Changing a nanobody against Gordonia acylphosphatase

The target was acylphosphatase from Gordonia sp., possibly one domain of it: MSATQQRLTAWVHGHVQGVGFRWWTRSRALELGLVGYAANQADGRVLVVAEGPRADLDQLVDWLRNGNTPGQVTLVVDDFSVARRDLQGFHER

The binder began as this nanobody, numbered sequentially along the chain rather than by an antibody scheme: QVQLVESGGGLVQAGGSLRLSCAASGFTLSIADAAWYRQAPGKEREWVAAITKDGDIIKYADSVKGRFTISRDNAKNTVYLQMNSLKPEDTAVYYCYVHRHGGYWGQGTQVTVSA

In silico complex, binder last:
């Protein structure tokens, strides 16, 4: 078995659309070597899906909550599950 | 200590052009994605343009597409914003923003476009 990989699903609430939030999420995720995507949702949230080692995913969640991001994050609801390994790179969607 | 210093702002008539510069010190821009934001009086700071560290992906806000060009010169540790066909609604303080481990803002440079 290779090193344990997990899947983060995070729902980011706040003023997070139209402010470049997905762009900077991609920047942070690539720094951490994570794969996945950040996607605008019709209800104004951003969905972040990422896969990688739990420690790196925890750093991404910390950045989503506490980073010096453009816009304003008011709440992050995160969930961890078994990696599906069906993702490549990190993209805005 | 990271510092970002914007310059090149000023007063210009509608239809004119300005070139903004964001010079970094204490920090190597070649390893960071960068962007320009702007904030008009009484409004929230809005995204204008962004460029990846490699320069391979560039995005613009719809309101500036075709008029503004973001670029970088990593040898000079500087990011630029060329602003053409300026309109009064472009009047704002323009800020440089870079990301590496965390986010860093510059002090801003005022751009005023008169009718």
């Amino acid at each position: 078995m290779s090193a344990t990989q997990q899947r983060l699903t995070a729902w980011v609430h706040g003023h997070v659309q139209g402010v470049g939030f997905r762009w900077w999420t991609r920047s942070r995720a690539l720094e951490l070597g994570l794969v996945g995507y950040a996607a605008n949702q019709a209800d104004g949230r951003v969905l972040v899906v990422a896969e990688g080692p739990r420690a790196d995913l925890d750093q991404l969640v910390d950045w989503l909550r506490n980073g010096n991001t453009p816009g304003q994050v008011t709440l992050v609801v995160d969930d961890f599950s078994v990696a599906r390994r069906d993702l490549q790179g990190f993209h805005e969607r | 200590q990271v510092q970002l210093v914007e310059s090149g702002g000023g007063l210009v008539q509608a239809g004119g052009s300005l070139r903004l510069s964001c010079a970094a010190s204490g920090f190597t821009l070649s390893i960071a994605d960068a962007a320009w934001y702007r904030q008009a009086p009484g409004k929230e700071r809005e995204w204008v343009a962004a460029i990846t560290k490699d320069g391979d992906i560039i995005k613009y806000a719809d309101s500036v597409k075709g008029r503004f060009t973001i670029s970088r010169d990593n040898a000079k540790n500087t990011v630029y914003l060329q602003m053409n066909s300026l309109k009064p609604e472009d009047t704002a303080v323009y800020y440089c923003y870079v990301h590496r481990h965390g986010g860093y803002w510059g002090q801003g440079t005022q751009v005023t476009v008169s009718a």

Every structure and binding effect described here was predicted by computer, and none was measured at the bench.

Mutant 1. Looking at p.Asp33Gly, p.Thr52Leu and p.Gly103Ser together, the predicted binding verdict was strongly unfavorable. In the parent sequence, Asp33 in CDR1 lay against target Trp24 and hydrogen-bonded to target Ser27. Thr52 in CDR2 rested on target Trp23, and the backbone of Gly103 in CDR3 bonded to target Asn68. The mutant could not be placed reliably, so we could not tell which change mattered.

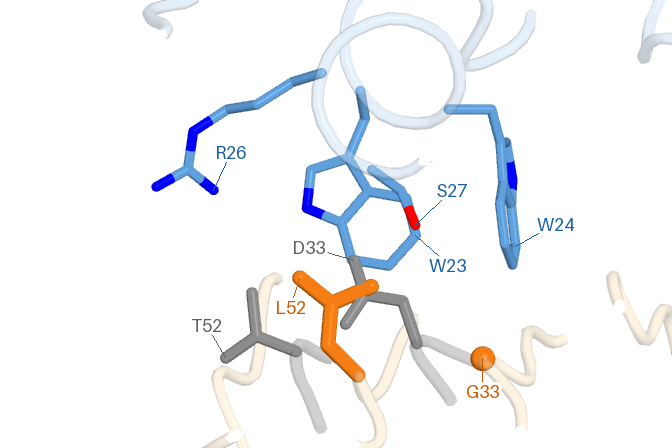
Changes p.Thr52Leu and p.Asp33Gly near target Trp23, Trp24, Arg26 and Ser27, with old side chains gray, new ones orange and target residues blue. Each close-up shows one of several predicted models, with close polar atoms joined by dashes; the description keeps to bonds found in a majority of the models.

Mutant 2. Predicted affinity after p.Asp33Thr, p.Arg100Ser and p.Gly103Asn stood far below that of the parent sequence. Arg100 in CDR3 had only grazed target Glu31, whereas positions 33 and 103 had held hydrogen bonds. That made those two the likelier suspects, but no dependable complex emerged to check.

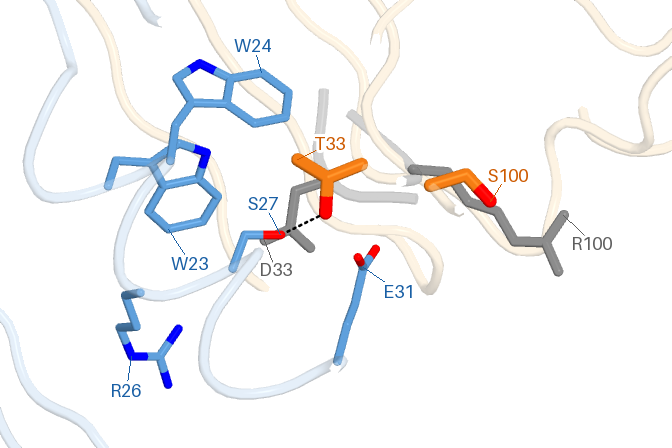
Changes p.Asp33Thr and p.Arg100Ser with target Trp23, Trp24, Arg26, Ser27 and Glu31.

Mutant 3. The pair p.Ala34Tyr and p.Tyr97Trp, when placed in the parent sequence, shifted predicted binding sharply for the worse. Ala34 in CDR1 had hardly met the target. Tyr97 in CDR3 had packed against target Trp24 and Pro70 and bonded to the backbone of Asn68. Both changes added bulk, so crowding was plausible, though the mutant's position on the target was uncertain.

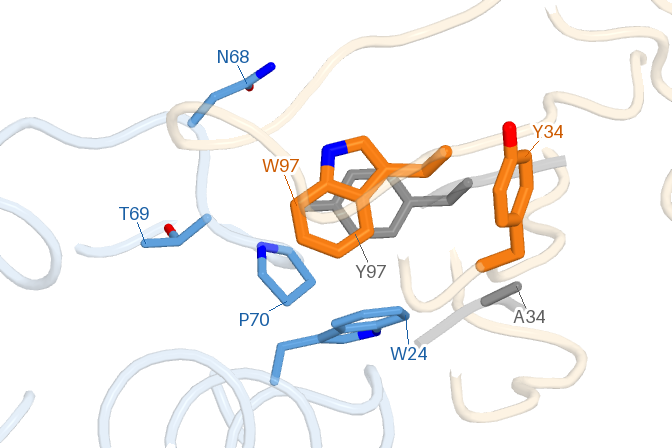
Changes p.Tyr97Trp and p.Ala34Tyr with target Trp24, Asn68, Thr69 and Pro70.

Mutant 4. With p.Asp33Leu and p.Thr52Tyr, we probably had a much worse binder, by prediction. Leucine could not supply the side-chain hydrogen bond to target Ser27, and tyrosine put a large ring where a small threonine had met target Trp23. Either might have hurt, and there was no trustworthy pose to separate them.

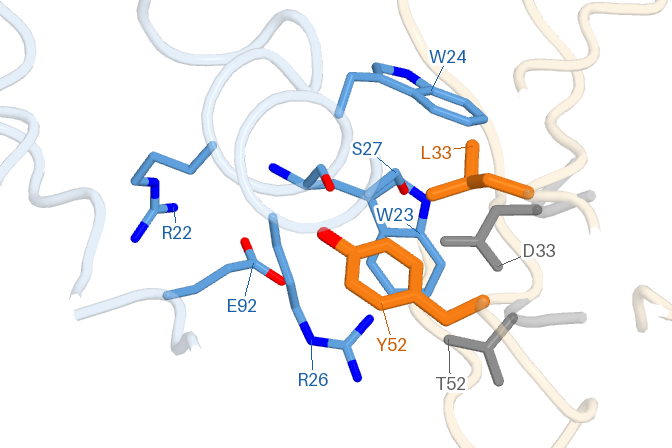
Changes p.Thr52Tyr and p.Asp33Leu, overlaid on the earlier design's pose, with target Arg22, Trp23, Trp24, Arg26, Ser27 and Glu92.

Mutant 5. For p.Arg100Phe, the computed verdict was neutral. Phenylalanine brushed target Glu31 just as arginine had. Since trading a positive charge for an aromatic ring made so little difference, this side chain seemed to contribute little. We stayed with the parent sequence.

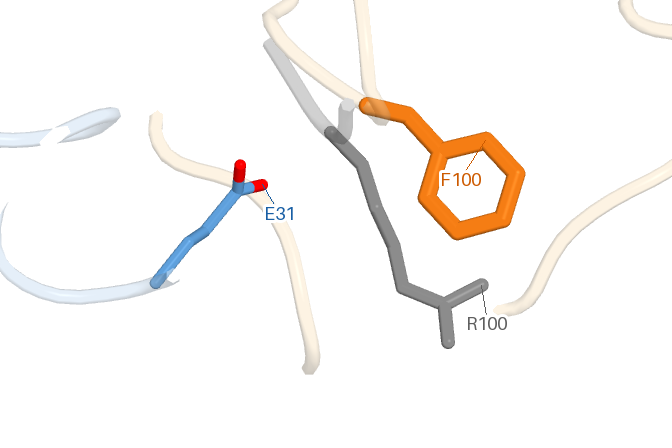
Change p.Arg100Phe beside target Glu31.

Mutant 6. Expected affinity after p.Ile51Asp fell far below that of the parent sequence. Ile51 in CDR2 had scarcely touched target Trp23, so its contacts did not explain the result. This residue usually faces the nanobody's own core, where a charge could have disturbed the loop. No reliable complex was obtained.

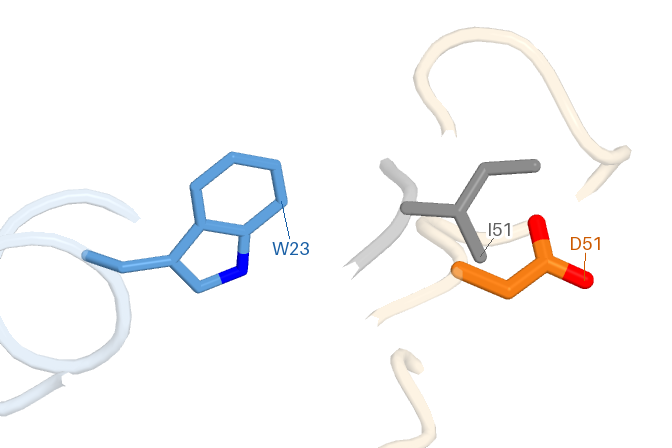
Change p.Ile51Asp beside target Trp23.

Mutant 7. Placed in the parent sequence on its own, p.Asp33Thr moved predicted binding far in the unfavorable direction. The contacts of Asp33 with target Trp24 and Ser27 gave way to no well-defined pose. Threonine can hydrogen-bond, but it is neutral and branched, which suggested that the charge or shape of aspartate mattered. This change alone could have accounted for mutant 2.

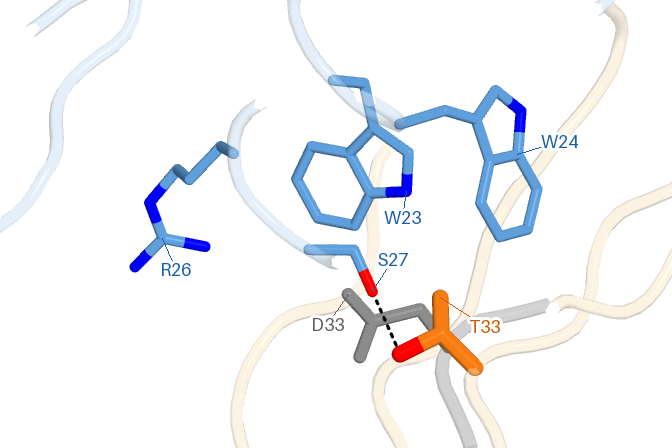
Change p.Asp33Thr with target Trp23, Trp24, Arg26 and Ser27.

Mutant 8. The prediction marked p.Gly102Arg as probably a much better binder. Gly102 in CDR3 had made no lasting contact, while arginine packed against target Gly67, in the loop following a helix. Binder Gly103 gained a backbone-to-backbone hydrogen bond with Gly67. Binder His99 gave up target Ser27 and Glu31 and bonded to Trp63, and binder Lys59 no longer sat close to the like charge of target Arg22. The long side chain seemed to have settled CDR3 against that loop, and this became the parent sequence.

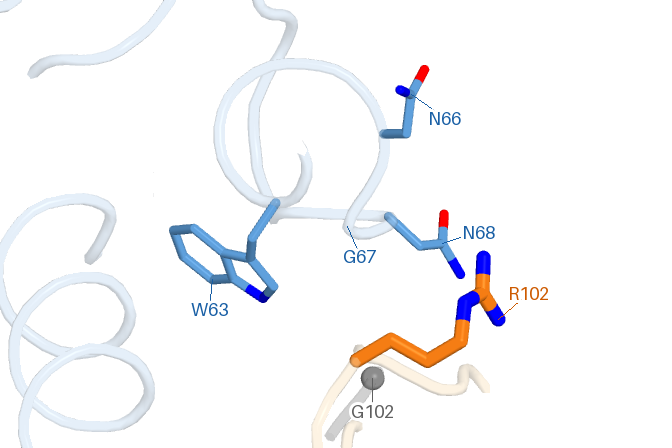
Change p.Gly102Arg with target Trp63, Asn66, Gly67 and Asn68.

Mutant 9. Looking at p.Gly103Leu, the modelled verdict was heavily unfavorable. Leucine reached target Trp24, Trp63, Asn68 and Thr69 and kept the backbone bond to Asn68. But the bond to Gly67 disappeared, binder Arg102 came off Gly67, and binder Trp105 left target Pro70. In this setting, the new packing apparently came at the price of the loop's existing hold.

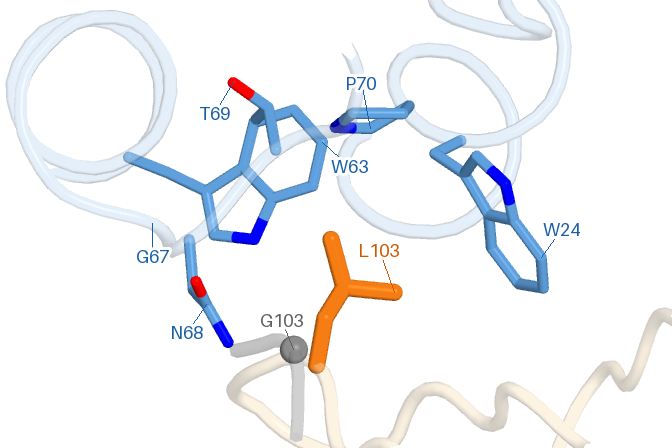
Change p.Gly103Leu with target Trp24, Trp63, Gly67, Asn68, Thr69 and Pro70.

Mutant 10. Predicted affinity after p.His101Gln stood about level with that of the parent sequence. This CDR3 residue bonded to target Glu31 through its backbone both before and after, which probably explained why the side chain could be exchanged. His101 was retained.

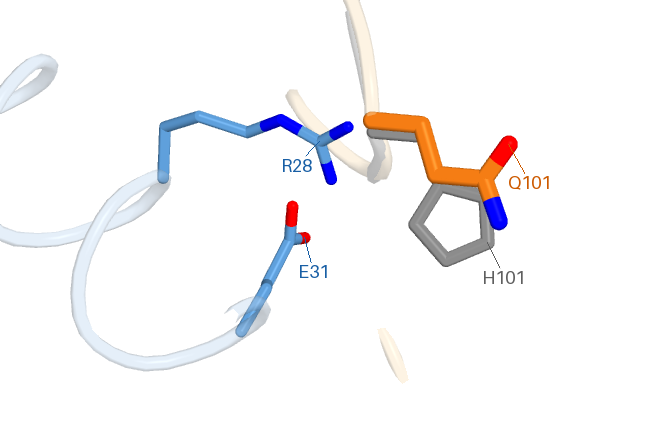
Change p.His101Gln with target Arg28 and Glu31.

Mutant 11. The changes p.Ala50Gly, p.Thr52Asp and p.His99Gln, when placed in the parent sequence, shifted computed binding favorably. Positions 50 and 52 in CDR2 went from packing on target Trp23 to merely skimming it. Gln99 kept the packing of histidine against target Trp24, Arg28 and Trp63, but bonded to Ser27 instead of Trp63, and binder Asp33 gained packing on Ser27. A flexible amide may have suited this partly polar helix face, or Trp23 may have benefited from more room. We could not divide the credit, and all three changes were carried forward.

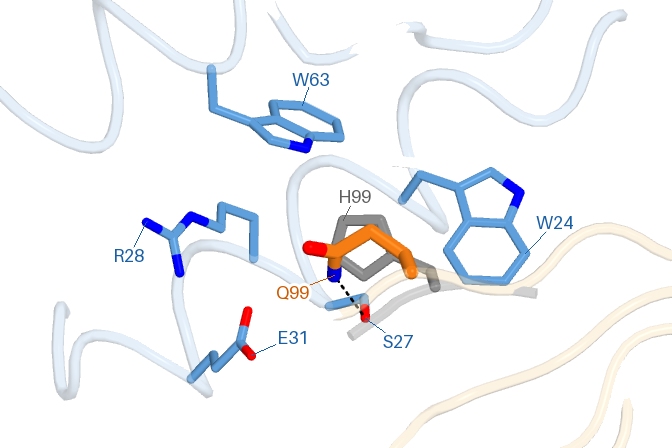
Change p.His99Gln with target Trp24, Ser27, Arg28, Glu31 and Trp63.

Mutant 12. Combining p.Asp33Ile, p.Asp52Glu and p.Tyr97Leu gave what was predicted to be a far weaker binder. Isoleucine removed the group that bonded to target Ser27. Leucine removed the ring lying on target Trp24 and Pro70, along with the hydroxyl able to bond to Asn68. Glutamate lengthened a residue that had made little contact. With no credible pose, the blame could not be assigned.

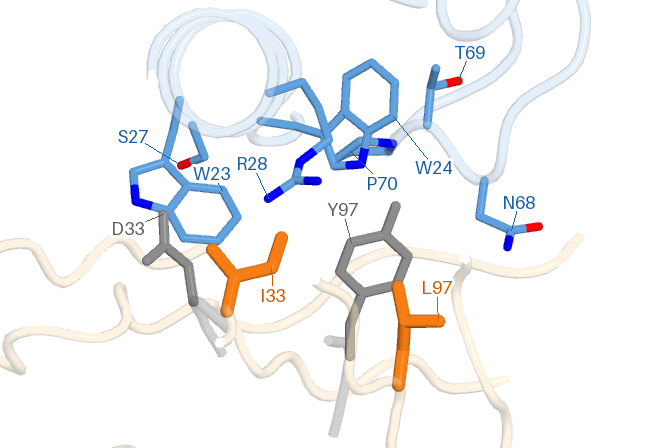
Changes p.Asp33Ile and p.Tyr97Leu with target Trp23, Trp24, Ser27, Arg28, Asn68, Thr69 and Pro70.

Mutant 13. For p.Thr28Ala with p.Gly103Leu, the predicted verdict was favorable, and both entered the parent sequence. Binder position 28 in CDR1 had no stable target contact either way. Leu103 packed against target Trp24, Asn68 and Thr69, and this time it kept the backbone bonds to both Gly67 and Asn68. Binder Tyr37 gained packing on Trp24, while Gln99 bonded to the Trp24 backbone and packed on Ser27. In exchange, binder Asp33 and Trp47 came off Trp24, and Tyr97 lost its bond to Asn68.

Why did leucine fare differently than in mutant 9? The changes from mutant 11 may have let it fit without displacing the backbone, though a contribution from Ala28 could not be excluded.

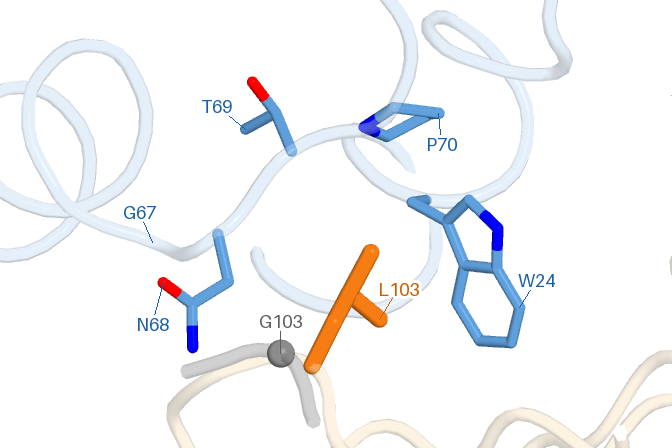
Change p.Gly103Leu with target Trp24, Gly67, Asn68, Thr69 and Pro70.

Mutant 14. Modelled affinity after p.Asp33Pro and p.Arg102Ser stood far below that of the parent sequence. Proline lay on target Trp24 but lost the contacts with Ser27. By now Arg102 had a salt bridge to target Asp62, a hydrogen bond to the Asn66 backbone, and packing on Asn66 and Gly67. The short, neutral serine kept none of these. Binder Tyr37, Glu44 and His101 also lost packing, and either change could have started the loosening.

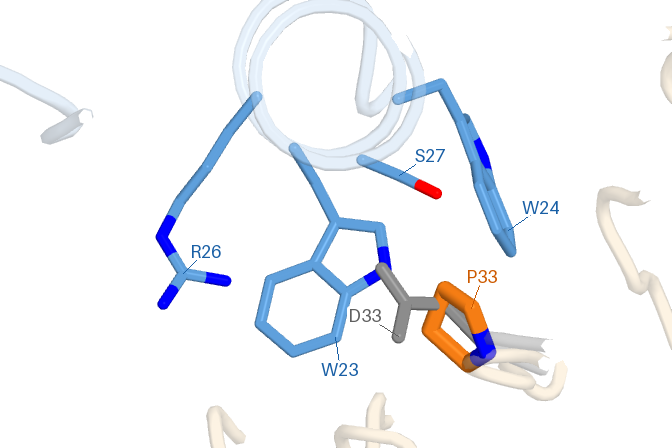
Change p.Asp33Pro with target Trp23, Trp24, Arg26 and Ser27.

Mutant 15. Introducing p.Gly50Leu and p.Val98Ser shifted expected binding steeply downward. Position 98 in CDR3 stayed marginal to target Trp24, while Leu50 now pressed on both Trp23 and Trp24. Binder Asp33 and Trp47 found new packing, but Tyr37, Glu44 and Trp47 lost theirs on target Trp24, His15 and Gly20, respectively. Leucine may have nudged the framework out of place, or losing valine may have weakened the base of CDR3.

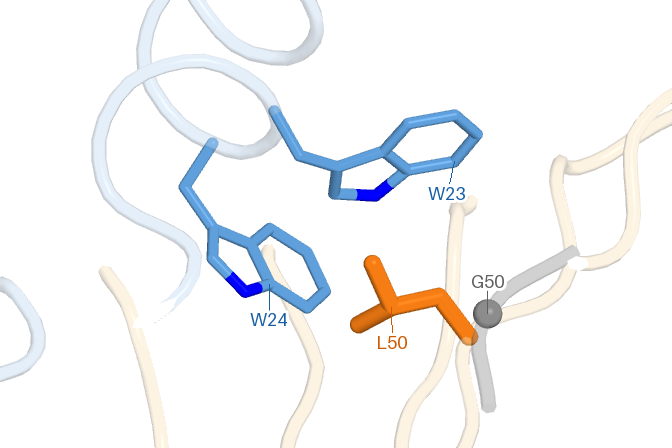
Change p.Gly50Leu with target Trp23 and Trp24.

Mutant 16. The computed reading for p.Asp33Gln with p.Asp52Arg was that of a much poorer binder. Asp33 had bonded to target Ser27, and Asp52 had sat at the fringe of target Trp23 and Arg26. Removing two negative charges and adding a positive one near Arg26 could have been repulsive, but the complex was too uncertain to show it.

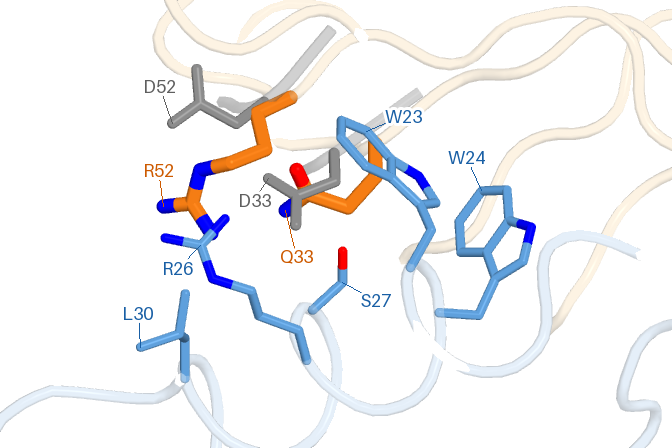
Changes p.Asp33Gln and p.Asp52Arg with target Trp23, Trp24, Arg26, Ser27 and Leu30.

Mutant 17. Looking at p.Tyr97Phe and p.Leu103Phe, the predicted verdict was decidedly unfavorable, by a wide margin. Phe97 stayed on target Trp24 and added Pro70. Phe103 reached target Trp63 but lost Thr69 and the backbone bonds to Gly67 and Asn68, and binder Gln99 lost its bond to the Trp24 backbone. As in mutant 9, contact with Trp63 from position 103 coincided with a poorer hold on the loop. The ring may have been too bulky, although the missing hydroxyl at 97 was not tested separately.

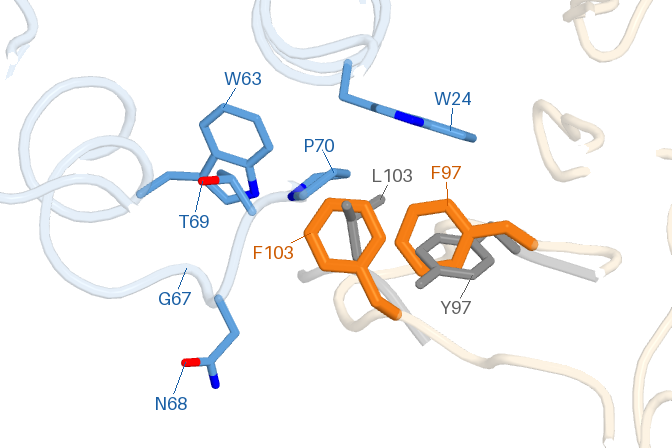
Changes p.Leu103Phe and p.Tyr97Phe with target Trp24, Trp63, Gly67, Asn68, Thr69 and Pro70.

Mutant 18. Computed affinity after p.Gln99Thr and p.Arg102Ser dropped far beneath that of the parent sequence. Gln99 had spanned target Trp24, Ser27, Arg28 and Trp63, whereas threonine reached only Trp24. Ser102 lost the hold on target Asp62, Asn66 and Gly67 and just brushed Asn68. Binder Asp33 and Asp52 formed salt bridges with target Arg26, but Tyr37 and Glu44 lost packing. The new charge pairs apparently could not make up for two shortened CDR3 side chains.

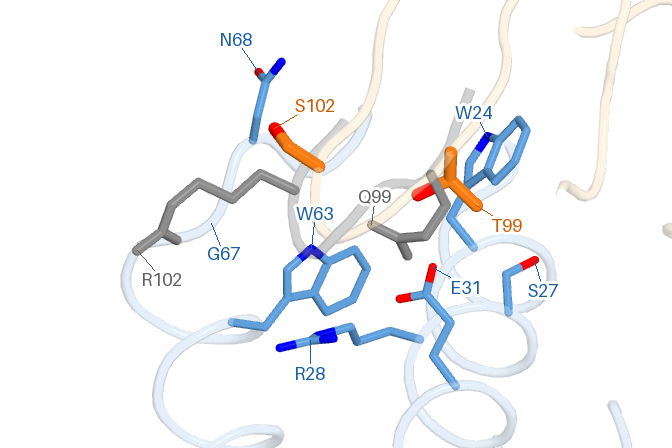
Changes p.Gln99Thr and p.Arg102Ser with target Trp24, Ser27, Arg28, Glu31, Trp63, Gly67 and Asn68.

Mutant 19. The pair p.Lys59Phe and p.Leu103Tyr, when placed in the parent sequence, greatly worsened predicted binding. Lys59 in CDR2 had packed on target Trp23 and formed a salt bridge with Glu92, despite lying near Arg22. Phenylalanine could not form that bridge, and tyrosine again put a ring where leucine had fitted against the target loop. No convincing pose was found, so both explanations remained open.

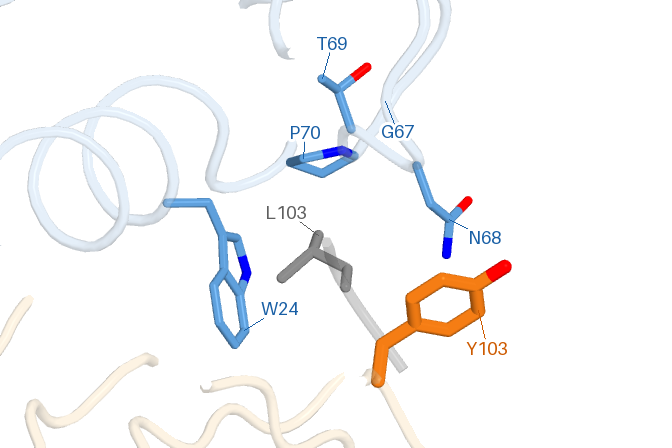
Change p.Leu103Tyr with target Trp24, Gly67, Asn68, Thr69 and Pro70.

The best design overall was mutant 13, carrying p.Thr28Ala, p.Ala50Gly, p.Thr52Asp, p.His99Gln, p.Gly102Arg and p.Gly103Leu. Its interface was modelled with confidence, and it was predicted to bind far better than the starting nanobody.

Its sequence was: QVQLVESGGGLVQAGGSLRLSCAASGFALSIADAAWYRQAPGKEREWVAGIDKDGDIIKYADSVKGRFTISRDNAKNTVYLQMNSLKPEDTAVYYCYVQRHRLYWGQGTQVTVSA

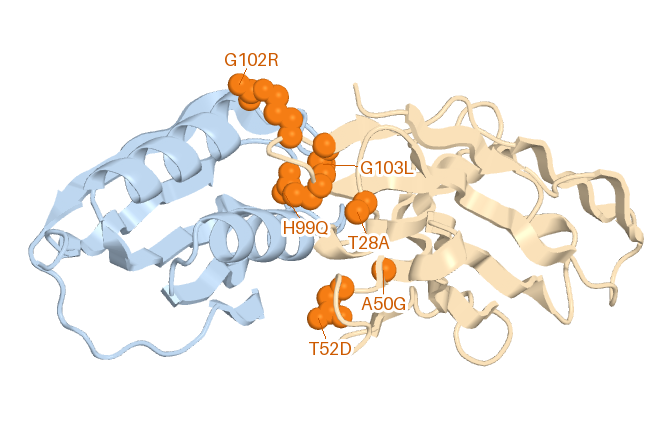
The whole final complex, with the target pale blue, the binder pale orange and the side chains that differ from the start shown as orange spheres.

So what did this target want? The predictions favored a binder that surrounded its two helical tryptophans. Binder Ala35, Tyr37, Tyr97, Gln99 and Leu103 covered Trp24, while Trp47, Ile57 and Lys59 covered Trp23. Polar contacts lay around that center, with Tyr37 bonding to target Trp24 and the Val19 backbone, Glu44 to His15, and Lys59 to Glu92.

The predictions also favored aspartate at binder position 33, facing target Ser27, and a long polar side chain at 99, reaching from Trp24 to Trp63. Arginine at 102, which ultimately paired with target Asp62, gave the only large gain traced to a single change. Leucine at 103 was favored only in a setting that preserved the backbone bonds to target Gly67 and Asn68. Positions 100 and 101 each tolerated the replacement tried.

The things to avoid, by these predictions, were replacing Asp33 and putting an acidic residue at 51. With less certainty, because the changes came in combinations, the same went for large side chains at 50 or 52, aromatic rings at 103, short side chains at 99 or 102, and the loss of Tyr97 or Lys59. Extra packing was not favored when it cost the backbone hold on the target's loop.